The starting design is a 74-residue helical minibinder modelled against the UPF0102 protein ISG29_02095 from Actinomycetes. None of the binders described here has been made or assayed, so all structures and effects on binding are predictions.

Target sequence: MTRSTTQQTHPPAPADPNHRTAVRPTARQALGAYGERVAAAHLVEQGLSVLDRNWHGEAGEIDLVLRDGDALVVCEVKTRSGEVGGEPHEAVTPVKVDRMRALAEEWQVARGLRAPEVRLDLVAVWQSGRGAARLEHVRGLI

Starting design: PREISIAELERLYEEDPDKFRRVGEMLIERRRERGEEIDFDPDNLTIPEVYLLLYEGEPDLELIARVLDYLASQ

The predicted pose of the binder on its target:
């Protein structure tokens, strides 16, 4: 039932100085945003603290930056839409690991800090669109 | 208003799919009122898509309150 009037009593907001021709939300974007939130919640339940999200550096982007005691954790989140048995974390290559290490260094420089330990993690999230997500956490991609 | 959790959306989807669909309709209607489009099927929203529609950018607190009121109704 549409109850609202089309007229508002407040003056219109000022013109949007950052008008972006809208990037239409996509199913892939929804899946990625969801997966990142699921991963972060899991890591917080495991005792980590989220320090940053979607941080952009020269070598790329970090999905999650976290603290685990004395360790700085850089975490990649991979989200997939199917339940069919795929490779949950198989394609982590040496090139990808090197990039994550470079980004961890960049992040630390940008924040003016040096963690005693740096760890690289992966969280794979599967969501078919139905039910609860399935999650696998790979701790320490050495 | 309080936050609608991913776990709540998952339970709603499983336990009351008609209410889940109605929530989706409310979210799509709000986008349409603002002249916004989406690039996924508005008649078959998934849990990630509903979550995105609720919390993309700055949350629409009035809309969230309406969804919570709807979910509380019997």
């Amino acid at each position: 039932m549409t109850r609202s009037t089309t007229q508002q009593t407040h003056p219109p907001a000022p013109a949007d100085p950052n008008h972006r021709t809208a990037v239409r939300p996509t199913a892939r974007q929804a899946l990625g945003a969801y997966g990142e939130r699921v991963a972060a919640a899991h890591l917080v339940e495991q005792g980590l603290s989220v320090l940053d999200r979607n941080w952009h550096g020269e070598a790329g982007e970090i999905d999650l930056v976290l603290r685990d005691g004395d360790a700085l954790v850089v975490c990649e989140v991979k989200t997939r839409s199917g339940e069919v048995g795929g490779e949950p974390h198989e394609a982590v290559t040496p090139v990808k690991v090197d990039r994550m290490r470079a980004l961890a260094e960049e992040w630390q420089v940008a924040r003016g800090l040096r963690a005693p330990e740096v760890r690289l993690d992966l969280v794979a999230v599967w969501q078919s669109g139905r039910g609860a997500a399935r999650l696998e956490h790979v701790r320490g991609l050495i | 208003p309080r936050e609608i959790s991913i776990a709540e959306l998952e339970r709603l989807y499983e336990e009351d799919p008609d209410k889940f669909r109605r929530v989706g309709e409310m979210l799509i209607e709000r986008r349409r009122e603002r002249g916004e489009e989406i690039d996924f099927d508005p008649d078959n929203l998934t849990i990630p898509e509903v979550y995105l529609l609720l919390y993309e950018g700055e949350p629409d607190l009035e809309l969230i309150a309406r969804v919570l009121d709807y979910l509380a109704s019997q």

The binder covers a target helix and two neighbouring loops. From its first helix, Ile6 rests on target Tyr34, Arg37 and Val38, while Glu10 hydrogen-bonds to target Tyr34 and the Ala133 backbone. Binder Glu37, Asp39 and Phe40 lie in a loop alongside target Arg24 to Ala27. The binder's third helix sets Pro48, Tyr51 and Leu52 against the target helix, and Ile47 against the target loop at Arg130 and Gly131. Each mutant is built on and compared with the template, meaning the best design so far.

## Mutant 1: F40V + P48D

F40V + P48D is predicted to weaken binding, and the starting design remains the template. Binder Phe40 lies against target Pro25, Thr26 and Ala27, and Pro48 sits among target Ala30, Leu31, Tyr34 and Gln127. The mutant cannot be placed reliably on the target, so its contacts are unknown. Valine offers less surface than phenylalanine, and aspartate brings charge into a largely nonpolar patch; either could be responsible.

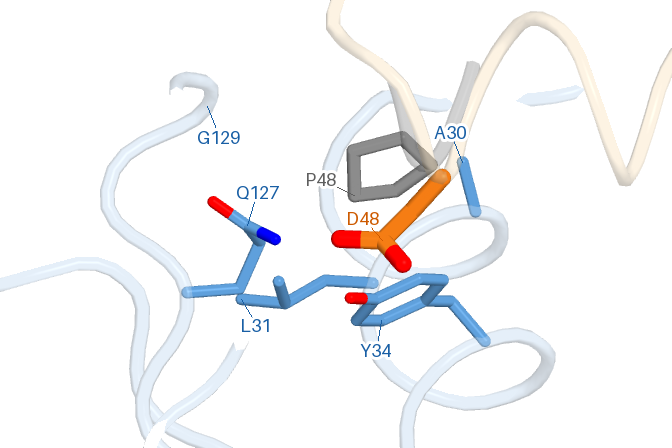
P48D, overlaid on the template's pose near target Ala30, Leu31, Tyr34 and Gln127, with the old side chain gray, the new one orange and target residues blue. In every panel, a dashed line is a polar contact in that particular model; the description keeps to bonds found in a majority of the models.

## Mutant 2: R31L + E37D

With R31L + E37D, predicted affinity increases, and both edits enter the template. Arg31, in the binder's second helix, only grazes target Pro25, and its leucine replacement makes no lasting contact. In the binder loop, Asp37 keeps the glutamate's salt bridge to target Arg24. Elsewhere, binder Tyr51 gains a hydrogen bond to target Arg37, and Leu52 reaches target Gln29. Removing a positive charge may suit this arginine-rich site, although the two edits are not separated here.

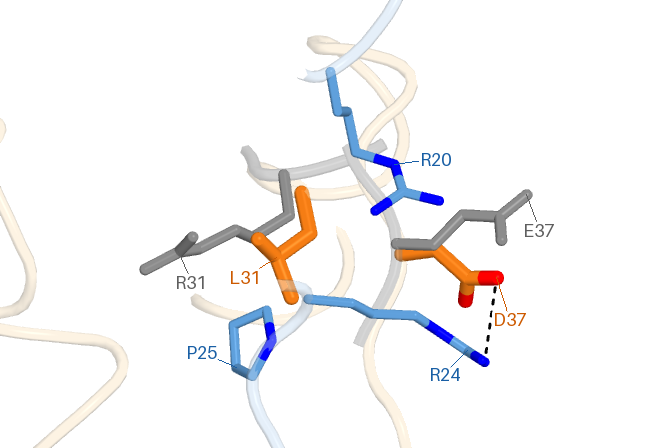
R31L + E37D, with target Arg20, Arg24 and Pro25.

## Mutant 3: E14S + F40W

E14S + F40W is expected to hurt and is not kept. Glu14, in the binder's first helix, merely brushes target Gly131, whereas Phe40 covers target Pro25 to Ala27. No dependable bound arrangement emerges for the mutant. Tryptophan preserves aromatic character but may be too bulky here, and serine could also destabilize the helix.

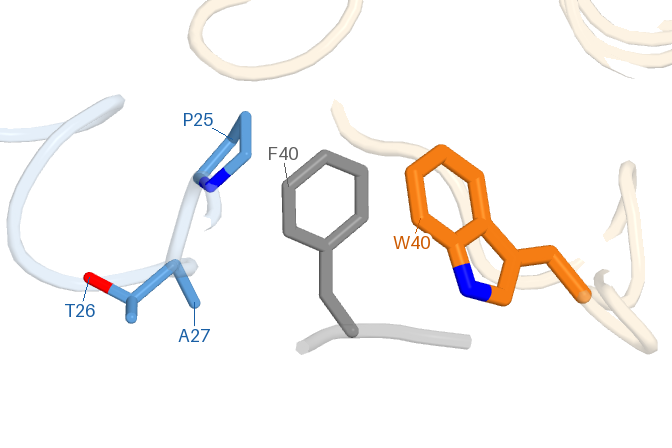
F40W, overlaid on the template's pose beside target Pro25, Thr26 and Ala27.

## Mutant 4: I6L + E49L

Predicted affinity decreases sharply with I6L + E49L, leaving the template unchanged. Binder Ile6 fits against target Tyr34, Arg37 and Val38, and Glu49 in the third helix touches target Ala30. The mutant's placement is uncertain. Leucine branches farther from the backbone than isoleucine and may fit the first patch poorly, while at position 49 it removes an acid from a binder facing a basic site.

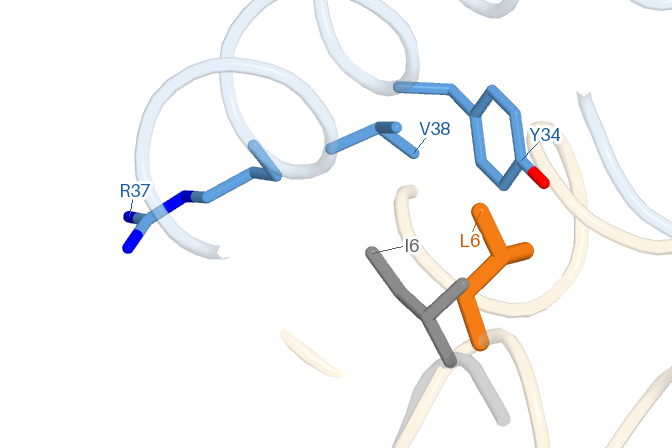
I6L, superimposed on the template's pose with target Tyr34, Arg37 and Val38.

## Mutant 5: I38T + L52I

I38T + L52I is predicted to weaken binding and is set aside. In the template, loop residue Ile38 hydrogen-bonds through its backbone to target Arg24 and leans on target Pro25. Binder Leu52 meets the same proline, along with target Gln29 and Ala30. The new contacts cannot be assigned, but a smaller, polar threonine and a β-branched isoleucine in the helix could both loosen the nonpolar cover over that proline.

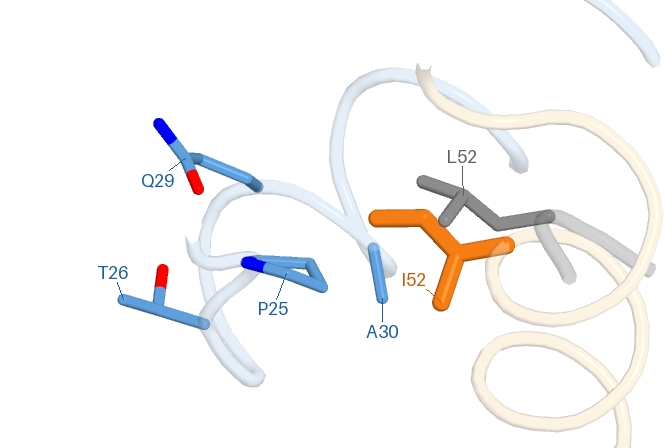
L52I, with target Pro25, Thr26, Gln29 and Ala30.

## Mutant 6: L52Y + E58S

L52Y + E58S is expected to help, and this mutant becomes the template. Binder Tyr52 retains the leucine's contacts with target Pro25, Gln29 and Ala30 and extends to Ala33. Binder Glu56 gains contact with that alanine and a salt bridge to target Arg37, while Pro48 loses touch with target Ala30. Loop position 58 has no persistent contact before or after. The tyrosine is therefore the likelier contributor, perhaps because the small target alanines leave room for a ring.

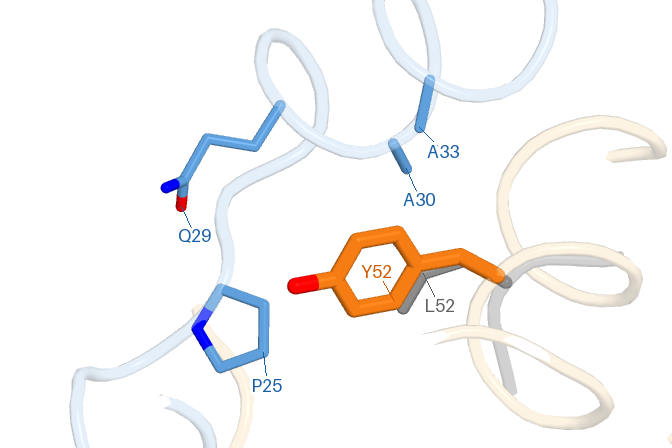
L52Y, with target Pro25, Gln29, Ala30 and Ala33.

## Mutant 7: L31R + F40I

L31R + F40I brings a large decrease in predicted affinity, and neither edit is retained. Binder Leu31 has no regular partner on the target, while Phe40 lies along target Pro25 to Ala27. The mutant yields no trustworthy complex. Isoleucine lacks the flat face of the ring, and the restored arginine may be unfavorable near the target's own arginines.

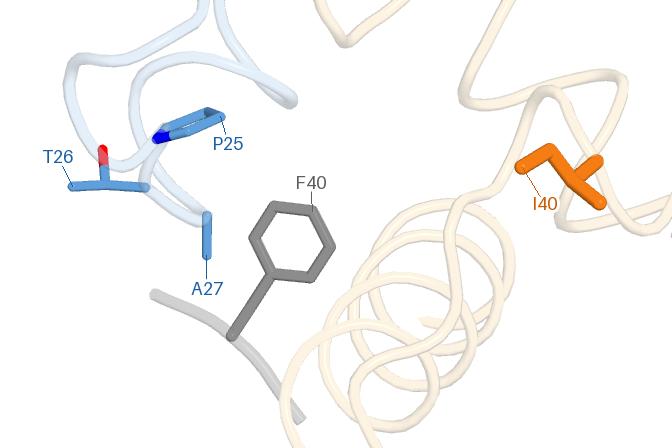
F40I, overlaid on the template's pose with target Pro25, Thr26 and Ala27.

## Mutant 8: L31R + D37E

L31R + D37E, which reverses mutant 2, is predicted to weaken binding greatly, so the template stands. Of the two binder residues, only Asp37 engages the target consistently, through its salt bridge to Arg24. The mutant has no well-defined placement. Glutamate forms the same bridge in the starting design, so direct contacts do not explain the loss; an effect of position 31 on the binder's charge or fold is possible.

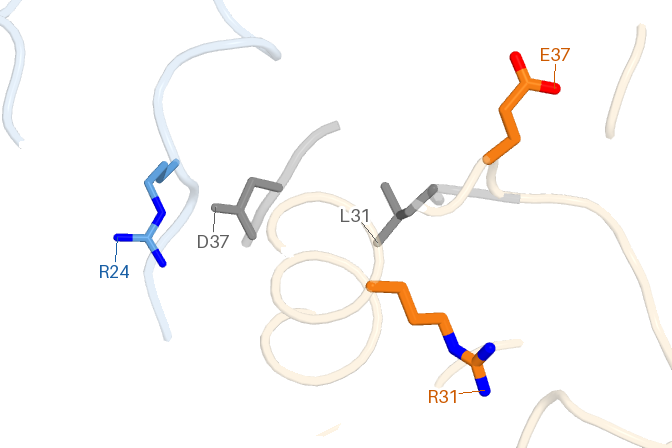
L31R + D37E, superimposed on the template's pose near target Arg24.

## Mutant 9: F40W + T46L

F40W + T46L is expected to hurt substantially and is dropped. These binder loop residues face different parts of the site, Phe40 meeting target Pro25 to Ala27 and Thr46 meeting target Gly129. How the mutant would sit is unresolved. Besides possible crowding by tryptophan, leucine may disturb the start of the third helix, a location where threonine often serves as a cap.

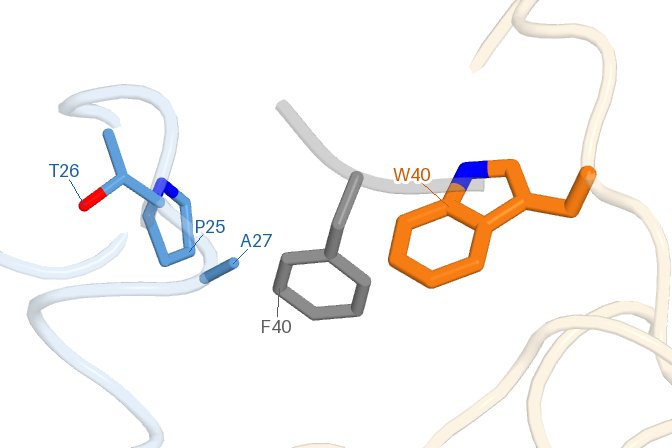
F40W, laid onto the template's pose against target Pro25, Thr26 and Ala27.

## Mutant 10: D37V + F40W

For D37V + F40W, predicted affinity decreases steeply, and the template is retained. Binder Asp37 and Phe40 both hold the target stretch from Arg24 to Ala27. The modelled complex is too uncertain to interpret, but valine cannot form the aspartate's salt bridge to target Arg24. That loss may compound a poor fit of tryptophan in the same loop.

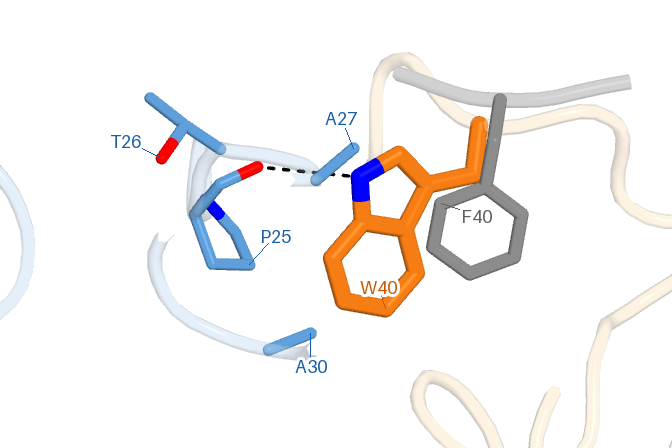
F40W, with target Pro25, Thr26, Ala27 and Ala30.

## Mutant 11: I38V + F40I

I38V + F40I is predicted to weaken binding markedly and is not carried forward. In this template, Ile38 contributes a backbone hydrogen bond to target Arg24, and Phe40 covers target Pro25 to Ala27. The mutant settles into no reliable position. Valine could in principle keep a backbone bond, which casts suspicion on the missing ring, though shrinking both side chains may also reshape the loop.

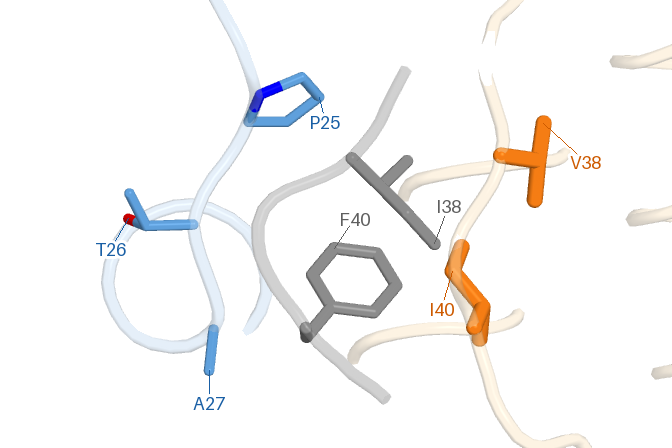
I38V + F40I, overlaid on the template's pose with target Pro25, Thr26 and Ala27.

## Mutant 12: Y13K + I47S

Y13K + I47S is expected to hurt severely, and the template stays as it is. Binder Tyr13 lies against target Arg130. Binder Ile47 touches target Tyr34, Arg130 and Gly131 and shares a main-chain hydrogen bond with Gly129. No credible contacts are available for the mutant. Lysine would put a positive charge beside the target arginine, and serine would remove most of the nonpolar surface at position 47.

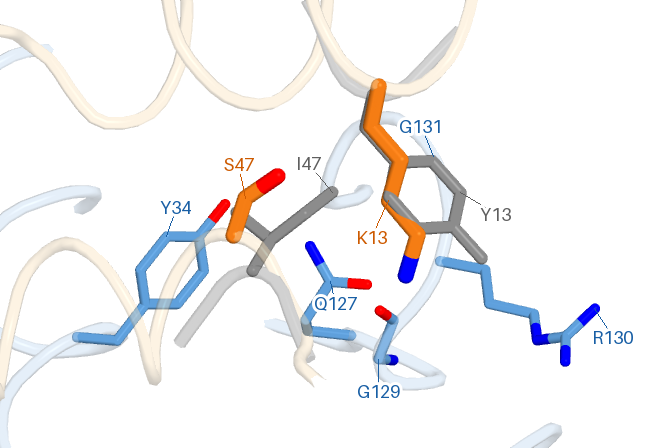
Y13K + I47S, laid onto the template's pose near target Tyr34, Gly129, Arg130 and Gly131.

## Mutant 13: Y51Q + E56Y

Predicted affinity decreases greatly with Y51Q + E56Y, and both edits are discarded. In the template's third helix, Tyr51 rests on target Tyr34 and Arg37 and hydrogen-bonds to the latter. Binder Glu56 touches target Ala33 and forms a salt bridge with the same arginine. The mutant's binding mode is unclear, but taking both an aromatic and an acidic partner from target Arg37 is a plausible cause.

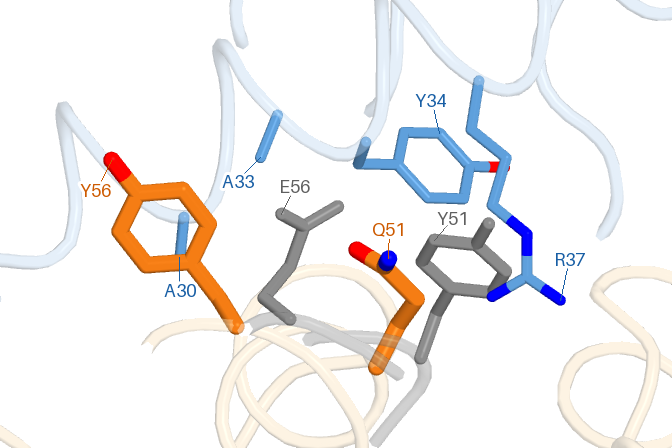
Y51Q + E56Y, with target Ala30, Ala33, Tyr34 and Arg37.

## Mutant 14: I6P + L68H

I6P + L68H is predicted to strengthen binding greatly and becomes the template. Binder Pro6 keeps the isoleucine's contacts with target Tyr34, Arg37 and Val38 and adds a backbone hydrogen bond to Tyr34. Target Arg37 now forms its salt bridge with binder Glu3 instead of Glu56. Binder Glu10 gains a hydrogen bond to target Gln127, and Ile38 regains contact with target Pro25.

Proline is often tolerated near the start of a helix, and its compact ring may let the first helix seat more closely. Position 68, in the fourth helix, makes no sustained target contact as either residue, although an indirect contribution cannot be excluded.

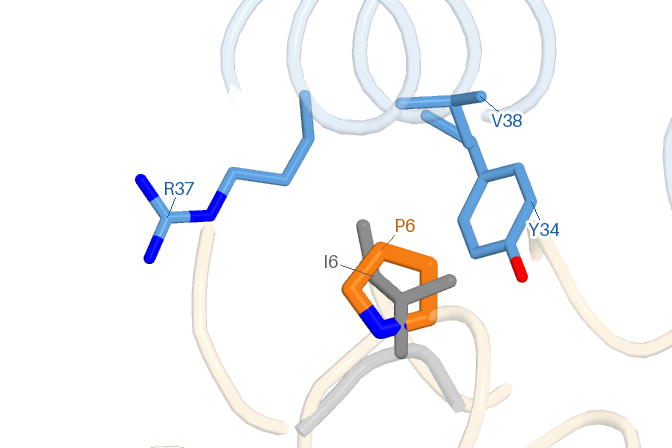
I6P, with target Tyr34, Arg37 and Val38.

## Mutant 15: P6L + E56D

P6L + E56D is expected to hurt considerably and is not adopted. Binder Leu6 still touches target Tyr34 and Val38 but lacks the proline's backbone hydrogen bond and its contact with target Arg37. The shorter Asp56 no longer reaches target Ala33. Binder Glu10 also loses its hydrogen bond to target Gln127, while Ile38 and Ile47 lose their packing against target Pro25 and Gly129, respectively. These scattered losses suggest a shift of the whole binder and, together with mutant 4, a poor fit for leucine at position 6.

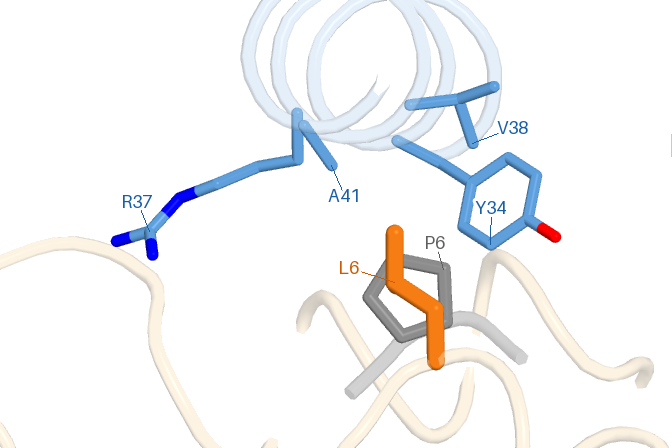
P6L, with target Tyr34, Arg37, Val38 and Ala41.

## Mutant 16: R2P + D37E

R2P + D37E leaves predicted affinity essentially unchanged, and the template is kept. Binder position 2, near the amino terminus, forms no stable target contact in either form. Binder Glu37 preserves the salt bridge to target Arg24, although nearby Asp39 loses its packing and salt bridge with that arginine. Either acid thus seems acceptable here, which points to position 31 as the likelier driver in mutants 2 and 8 without proving it.

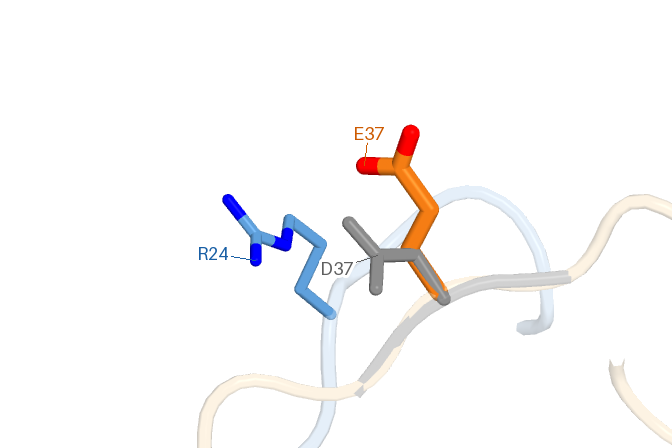
D37E beside target Arg24, with the template laid onto the mutant's pose.

## The final design and what the target favors

The best design overall is mutant 14, which carries I6P + R31L + E37D + L52Y + E58S + L68H. Its interface is modelled with confidence, and its predicted affinity is far higher than that of the starting design.

Final design: PREISPAELERLYEEDPDKFRRVGEMLIERLRERGEDIDFDPDNLTIPEVYYLLYEGSPDLELIARVHDYLASQ

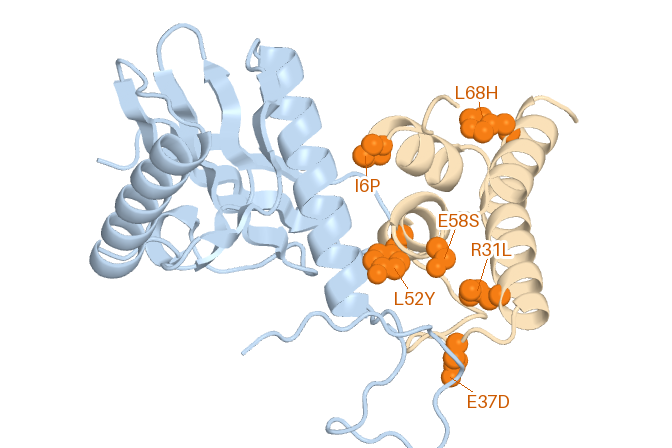
The final complex, with the target pale blue, the binder pale orange and side chains that differ from the start as orange spheres.

Along the target helix, the predictions favor compact nonpolar residues supported by aromatic ones. Binder Pro6 and Pro48 both meet target Tyr34, Tyr51 engages target Arg37, and Tyr52 spans target Pro25, Gln29 and Ala30. At the target loops, they favor binder Phe40 against Pro25 to Ala27, and binder Tyr13 and Ile47 against Arg130. Backbone hydrogen bonds from binder Ile38, Asp39, Asn44 and Ile47 also secure these loops.

The predictions further favor acids opposite the target's arginines, with binder Glu3 at target Arg37, and Asp39 plus either acid at position 37 at target Arg24. Binder Glu10 supplies hydrogen bonds to target Tyr34, Gln127 and Ala133. Leucine appears preferable to arginine at binder position 31, despite making no lasting contact.

They disfavor valine, isoleucine or tryptophan in place of binder Phe40, leucine at position 6, polar or charged replacements at 47 and 48, and removal of the aromatic and acidic partners of the target's arginines. Because every mutant pairs two edits, these preferences are inferences, best supported where a pattern recurs, as it does at Phe40.